Researcher: The target is an RNA polymerase sigma factor from Prevotellaceae, possibly one domain of it.

Target sequence: MKLLKPEERLVRDIQNGDRAAMRRLYDQYSGYIMAIVMRYVPDRDDVADVVQDTFVRIFTSMSQYEYRGEGTLRLWLSRVTANEALGFLRRKGNITFTDNIPDSPTDDEPDISQISDEALSEMIASLPEGYRVVLNLYVFGQMSHKEIADELGITPSTSASQYFHAKKMLANKIKEYNKRNAI

Starting minibinder: MKLSPRQQRAFERQDRDQKRLIIAAFSGNLPEVAAKVDGPPNVFVDHRPSKDPSVRIFALDALREFAIDFGFATPDLLRKIERAKAEARAEKAA

This is the structural model for those sequences.
């Protein structure tokens, strides 16, 4: 009999109601989930609420989860987390999708090597809401623009436009950060 | 929210992975790097709660016991659990 890998065993044990397995999920993934929520939700007090709502959702949804191999639990948790964060943002008001505009920024790739992980998270959180949401879903959620469009009620063309502009604005923020922190 | 040392390590790993993925997004090799960081994308991910209210009640009871037993229960979490259980019980009774 083949031994189950730790991730698959965790899923199976939780689906069977094993409370020690539920603790293992919480211990292993609450930091991961919090980091994801912080990319969507700027206010730190709101982050705690969304993390709690996410665990309620995870544990009420796990029975329907079909494990599909190594790494897919993390992706599923990411999707559940994103949905809870999106729901939170929608309850505060409609997600705003902004047309970008103004300057002709350079095509140069930003130098990300100098940026702390915390600073990068803050830059992402400071993006306009639609840019931030689409960037998160595309880059971190591994969603296609068609999937993002279906999730957000927009067109794939709009999703692609938001992503393009999110990257440009993020690049500009990184360049500004590098200027202020150059030695 | 306070994180245990294990939870803090998971948080810090996610922060490092996000930087790798952002670099990949600018470099045009995001699918390759994402596969290495998170594994292959899952084509069908169901994140909706079980439609069976009895399954939801069972899962919420287990979550409540876990949170109390392991010191993660806040008043807010317990209120959210009890609200969700009440909703599931009302649905079951209908």
């Amino acid at each position: 009999m083949k031994l189950l890998k730790p991730e698959e065993r965790l899923v199976r044990d939780i689906q069977n109601g094993d409370r020690a397995a539920m603790r293992r999920l919480y211990d292993q993934y609450s930091g991961y989930i919090m980091a994801i929520v912080m990319r969507y939700v700027p206010d730190r007090d709101d982050v705690a609420d969304v993390v709690q709502d996410t665990f309620v959702r995870i544990f009420t949804s796990m029975s329907q989860y079909e494990y599909r191999g190594e790494g897919t639990l993390r992706l599923w948790l990411s999707r559940v987390t994103a949905n809870e964060a999106l729901g939170f943002l929608r309850r505060k008001g409609n997600i705003t999708f902004t047309d970008n505009i103004p300057d002709s920024p350079t095509d140069d790739e930003p130098d990300i090597s100098q940026i702390s992980d915390e600073a990068l998270s803050e830059m992402i959180a400071s993006l306009p809401e639609g840019y931030r949401v689409v960037l998160n879903l595309y880059v971190f959620g591994q969603m296609s623009h068609k999937e993002i469009a279906d999730e957000l009620g927009i067109t794939p063309s709009t999703s692609a436009s938001q992503y393009f502009h999110a990257k440009k604005m993020l690049a500009n923020k990184i360049k500004e950060y590098n200027k202020r922190n150059a030695i | 929210m306070k994180l245990s040392p294990r939870q803090q390590r998971a948080f810090e790993r996610q922060d490092r992975d996000q930087k790798r993925l952002i670099i990949a997004a600018f470099s045009g090799n995001l699918p390759e790097v994402a596969a290495k960081v998170d594994g292959p994308p899952n084509v069908f991910v169901d994140h909706r709660p079980s439609k069976d209210p009895s399954v939801r009640i069972f899962a919420l009871d287990a979550l409540r016991e876990f949170a109390i037993d392991f010191g993660f229960a806040t008043p807010d979490l317990l209120r959210k659990i009890e609200r969700a259980k009440a909703e599931a019980r009302a649905e079951k009774a209908a």

Where is the site?

Modeller: It spans several target helices and nearby loops, mixing hydrophobic patches with charged residues. All structures and outcomes here are computed, not measured. Each variant is compared with the baseline, the best design so far.

Researcher: Binder I23 packs against target I112, while binder G39 grazes target Q142. Is the predicted effect of I23W with G39S on affinity positive, negative, or null?

Modeller: Null. W23 only brushes I112 and S39 finds no lasting partner, so the added bulk seems to go unused.

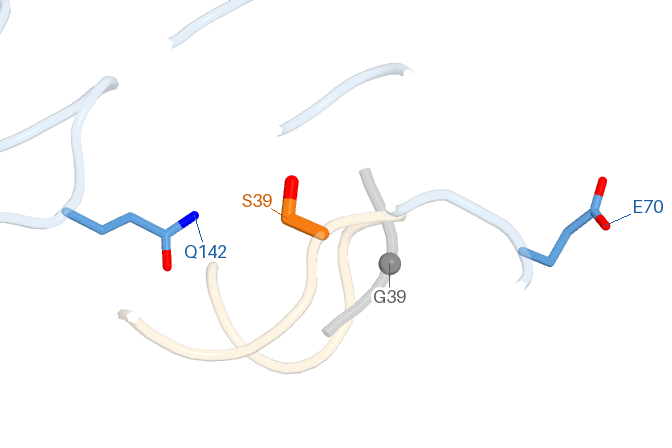
G39S near target E70 and Q142, with the old side chain gray, the new orange and target residues blue. Here and below, any dashes link polar atoms that lie close in one sampled model; a bond that most other predictions lack is treated as absent in the text.

Researcher: Binder F26, in helix 1, lies against target P110, I112, K167, L170 and A171. Will F26K let the binder engage more strongly?

Modeller: No, far less strongly, by prediction. No reliable pose emerges. Probably this largely nonpolar pocket suits a ring and resists a positive charge beside K167.

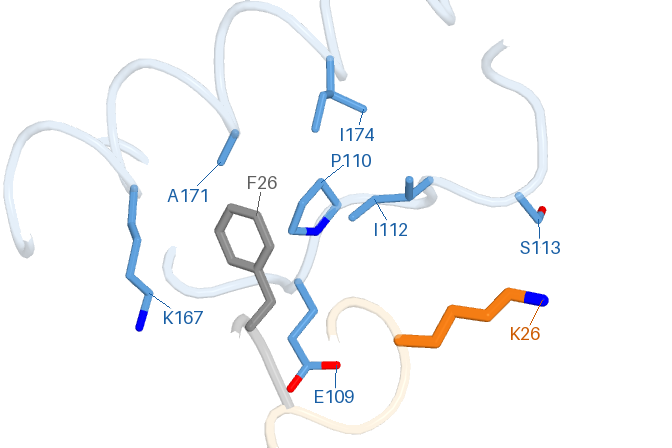
F26K overlaid on the baseline pose, near target P110, I112 and K167.

Researcher: Binder V45, in a loop, rests on target W76 and R79. Would V45A tighten or loosen the modelled grip?

Modeller: Neither, likely. Alanine loses both contacts, suggesting they contribute little.

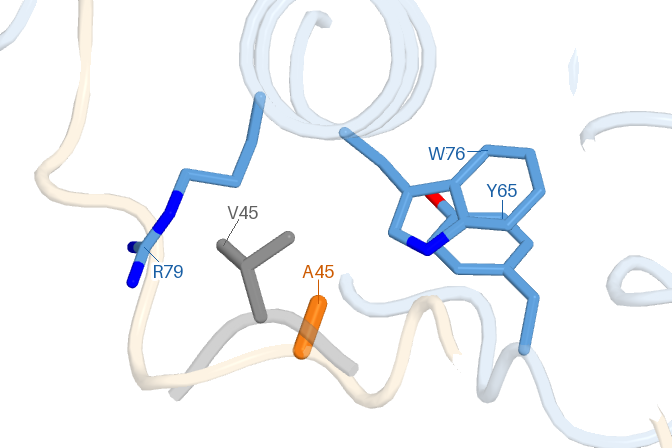
V45A near target W76 and R79.

Researcher: And is the predicted effect of the larger V45L positive, negative, or null?

Modeller: Null. Leucine keeps only target W76. The position appears tolerant of size, and valine stays.

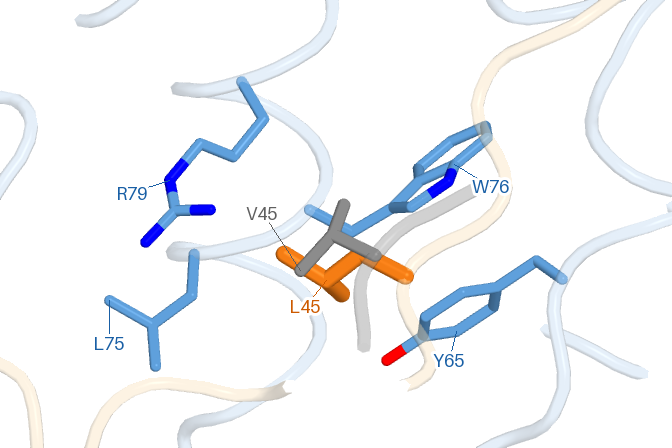
V45L near target L75, W76 and R79.

Researcher: Binder L30, in helix 2, meets target Y138 and V139, and binder F44 skims target R68. Will L30Y with F44W strengthen engagement?

Modeller: No, it is predicted to weaken, and the binder's placement becomes uncertain. The larger rings may not fit, but neither can be blamed alone.

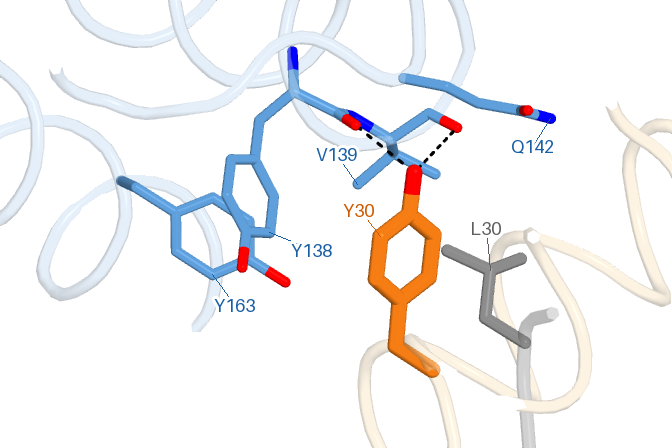
L30Y near target Y138 and V139.

Researcher: Binder R6, early in helix 1, touches target D27. Would R6K tighten or loosen the predicted hold?

Modeller: Probably neither. Lysine keeps the charge but has no consistent target contact, so that interaction looks dispensable.

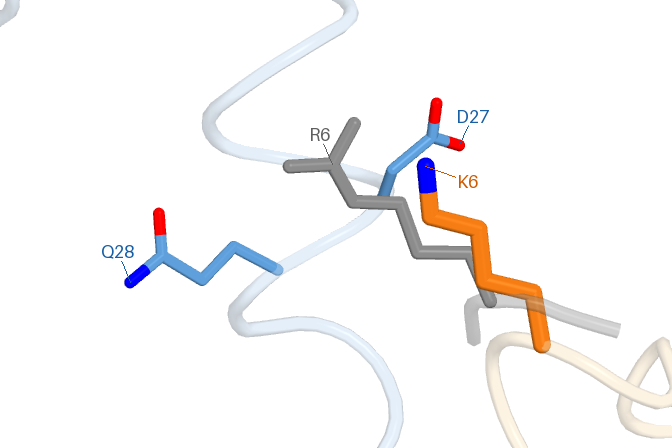
R6K near target D27 and Q28.

Researcher: Binder K19 lies along target I112, D117 and L120 and hydrogen-bonds to the backbone of S113 and I115. Binder S50 bonds through its backbone to target T60 and Q64. How does K19F with S50Y affect computed affinity?

Modeller: Very negatively, leaving no dependable pose. Phenylalanine cannot make lysine's hydrogen bonds, a plausible cause, though tyrosine could also disturb the binder's loop.

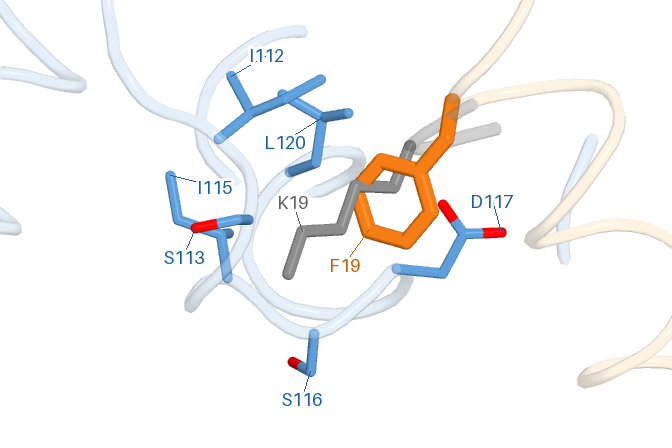
K19F near target S113, I115 and D117.

Researcher: Binder D15, in helix 1, sits against target D117. Will D15L let the binder engage more strongly?

Modeller: Yes, far more strongly in the prediction, and this becomes the baseline. L15 contacts target D117 and E118, and binder K19 gains a salt bridge to D117. Removing a negative charge beside two acidic residues probably relieves repulsion.

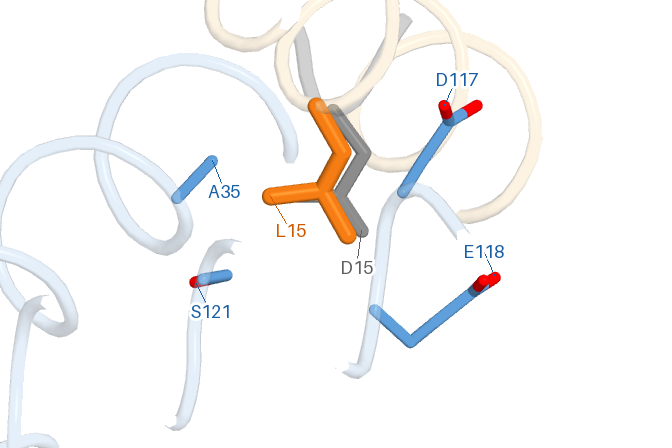
D15L near target D117 and E118.

Researcher: Binder I23 touches target I112, and binder D76, in helix 4, is near the like-charged target D49. Would I23M with D76G tighten or loosen the modelled grip?

Modeller: Neither, likely. M23 keeps the I112 contact and G76 just reaches target Q52. The repulsion goes without evident benefit, though glycine's cost to a helix could mask a gain.

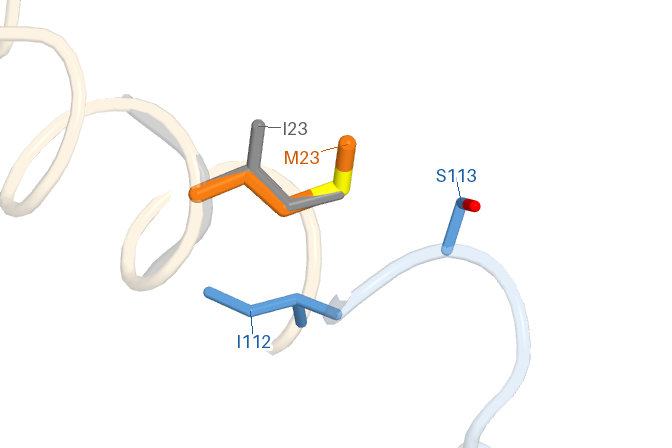
I23M near target I112 and S113.

Researcher: Binder L15 now rests on target D117 and E118. Is the expected effect of L15I positive, negative, or null?

Modeller: Null, so leucine stays. Isoleucine touches the same pair, suggesting that losing the acid matters more than the replacement's exact shape.

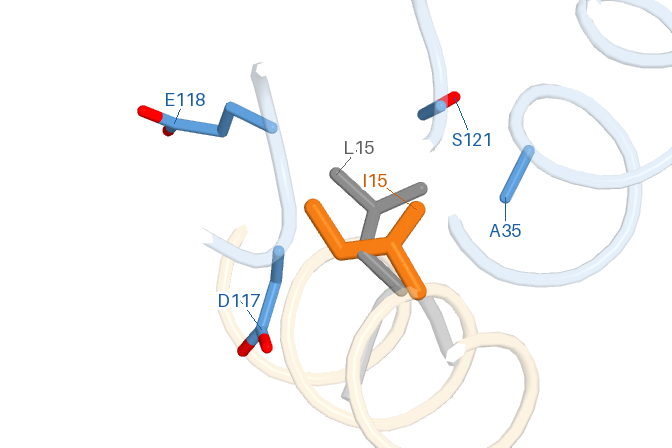
L15I near target D117 and E118.

Researcher: Binder R16 grazes target D117, and binder D76 still faces target D49. Will R16K with D76K strengthen predicted binding?

Modeller: No, it stays about the same. K16 remains marginal. K76 forms a salt bridge with D49 while binder K80 loses its own, so one bridge may simply replace another.

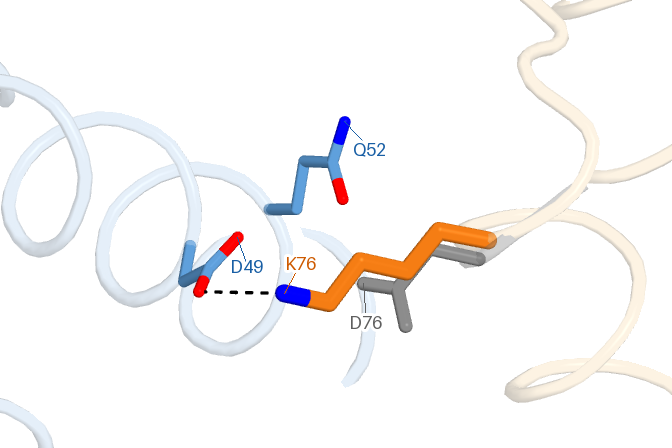
D76K near target D49 and Q52.

Researcher: Would trimming that binder arginine with R16A tighten or loosen the computed grip?

Modeller: Likely neither. Alanine also just brushes target D117, so the long, charged side chain apparently adds little.

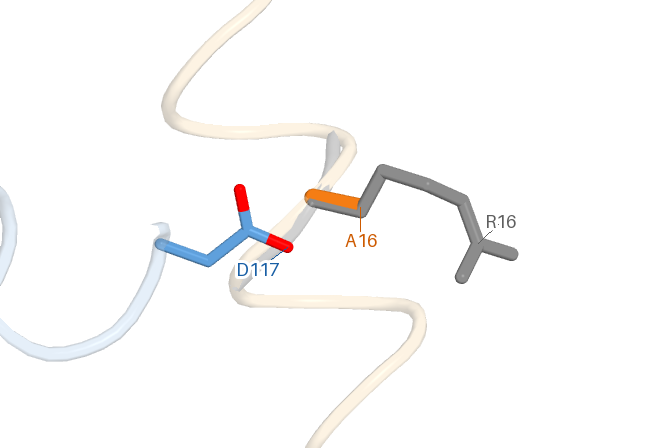
R16A near target D117.

Researcher: Binder F66, in helix 3, presses against target M22, R23 and Y26. Is the predicted effect of F66T positive, negative, or null?

Modeller: Strongly positive, and it joins L15 in the baseline. T66 contacts target R19, M22 and R23, while binder R56 picks up target T60 and binder T74 and K80 pick up target Q52. A smaller residue may let this region seat better.

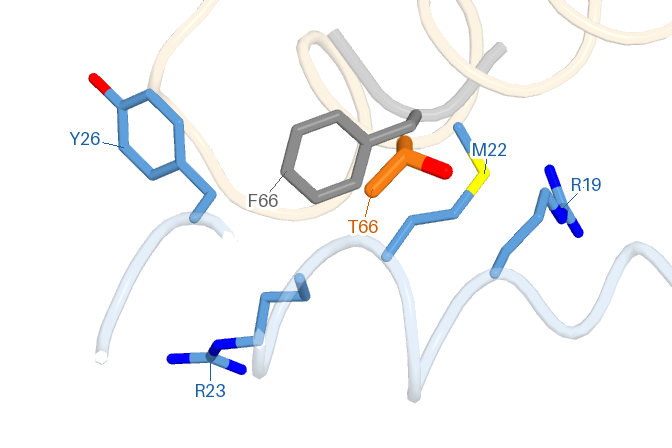
F66T near target R19, M22, R23 and Y26.

Researcher: Binder R48 hydrogen-bonds through its backbone to target S61 and Q64. Binder A59 lightly touches target M22, F59 and T60. Will R48L with A59S make engagement stronger?

Modeller: No, weaker, according to the prediction. Both positions keep their contacts, which leaves the drop unexplained locally. Elsewhere, binder D38 loses its bridge to target R74 and binder R56 leaves target T60, but the two changes cannot be separated.

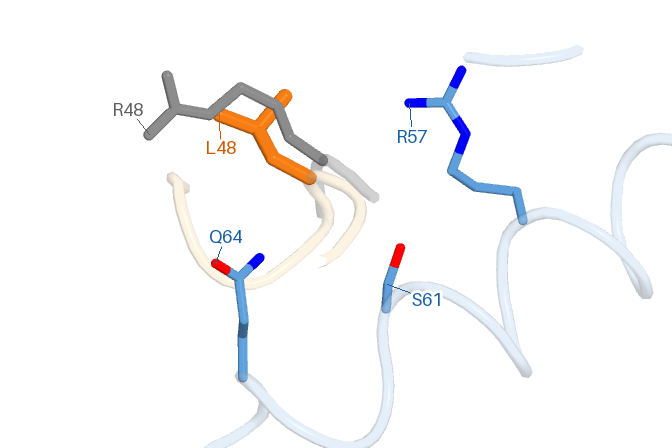
R48L near target R57, S61 and Q64.

Researcher: Binder A62, in helix 3, sits on target M22. Would A62M tighten or loosen the modelled hold?

Modeller: Neither, likely. Methionine also reaches target G17 and R19, but binder E65 loses its salt bridge with R19, perhaps cancelling the gain.

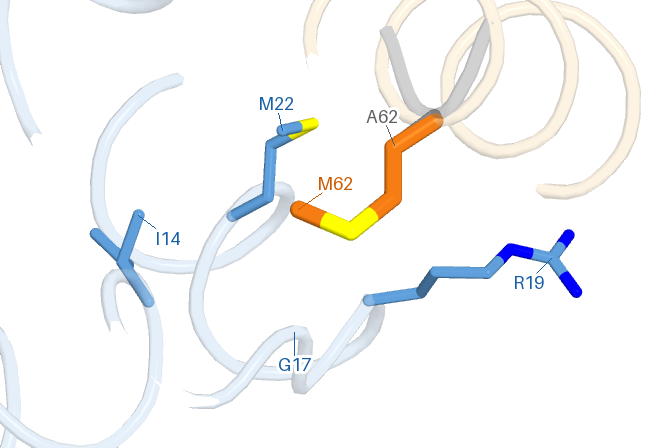
A62M near target G17, R19 and M22.

Researcher: Binder Q14 lies against target Y32 and A35 and hydrogen-bonds to target R74. What does Q14W do to predicted affinity?

Modeller: It lowers it. Tryptophan keeps only Y32, and binder D17 loses its salt bridge to R74. The bulky ring probably disrupts the polar network around that arginine.

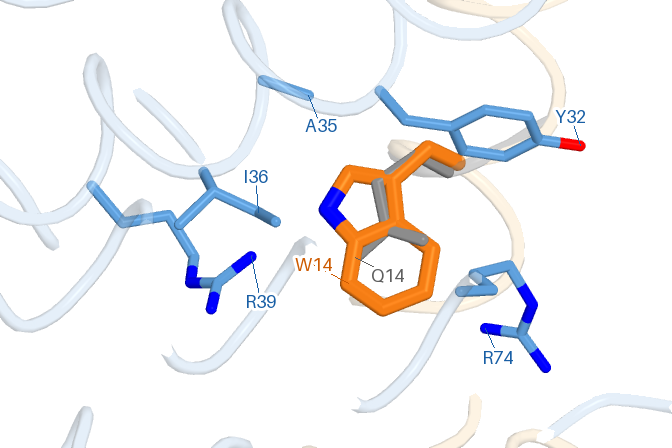
Q14W near target Y32, A35 and R74.

Researcher: Binder F72, in a loop, leans on target Y26. Will F72L let the binder engage more strongly?

Modeller: No, less strongly, as modelled. Leucine still touches Y26, so the contacts give no clear reason. A flat ring may suit the tyrosine better.

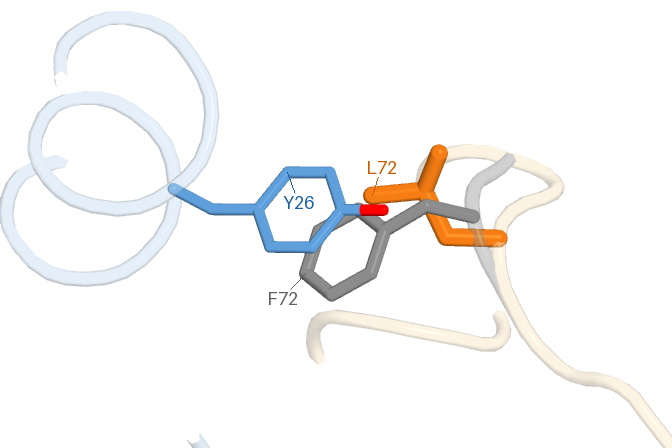
F72L near target Y26.

Researcher: Binder H47, also in a loop, hydrogen-bonds to target N83 and, through its backbone, to target S61. Binder F72 still meets target Y26. Would H47D with F72H tighten or loosen the predicted grip?

Modeller: Tighten it, and both are kept. D47 contacts target R57 and V80, with a backbone hydrogen bond to R57, whose charge may favor an acid. H72 keeps a ring against Y26 and adds a hydrogen bond. Binder S4 and Q7 also gain bonds to target D27. Either change, or both, could be responsible.

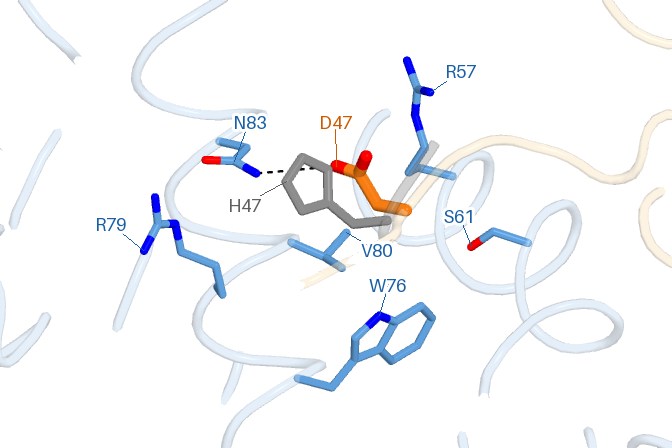
H47D near target R57, S61, V80 and N83.

Researcher: Which design ranks best overall?

Modeller: The one carrying D15L, H47D, F66T and F72H. It ranks far above the start, with a confidently predicted interface.

Its sequence: MKLSPRQQRAFERQLRDQKRLIIAAFSGNLPEVAAKVDGPPNVFVDDRPSKDPSVRIFALDALRETAIDFGHATPDLLRKIERAKAEARAEKAA

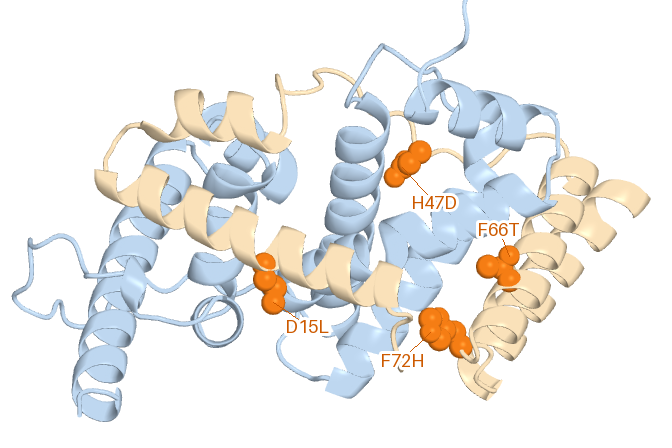
The whole final complex, target pale blue and binder pale orange, with side chains that differ from the start as orange spheres.

Researcher: What does this target want from a binder?

Modeller: Along binder helix 1, the predictions favor glutamine at 14 for target R74, an uncharged leucine or isoleucine at 15 beside target D117 and E118, and phenylalanine at 26 in the nonpolar pocket. Further on, they favor the small threonine at binder position 66 and a ring at 72 against target Y26. Binder K19, L30 and D47 also look useful, though that evidence comes from paired changes.

They disfavor an acid at binder position 15, lysine at 26, large aromatics at 14 or 66, and leucine at 72. Binder positions 6, 16, 23, 39, 45, 62 and 76 tolerate the changes tried, and an added contact or salt bridge there need not raise predicted affinity, especially when another is lost.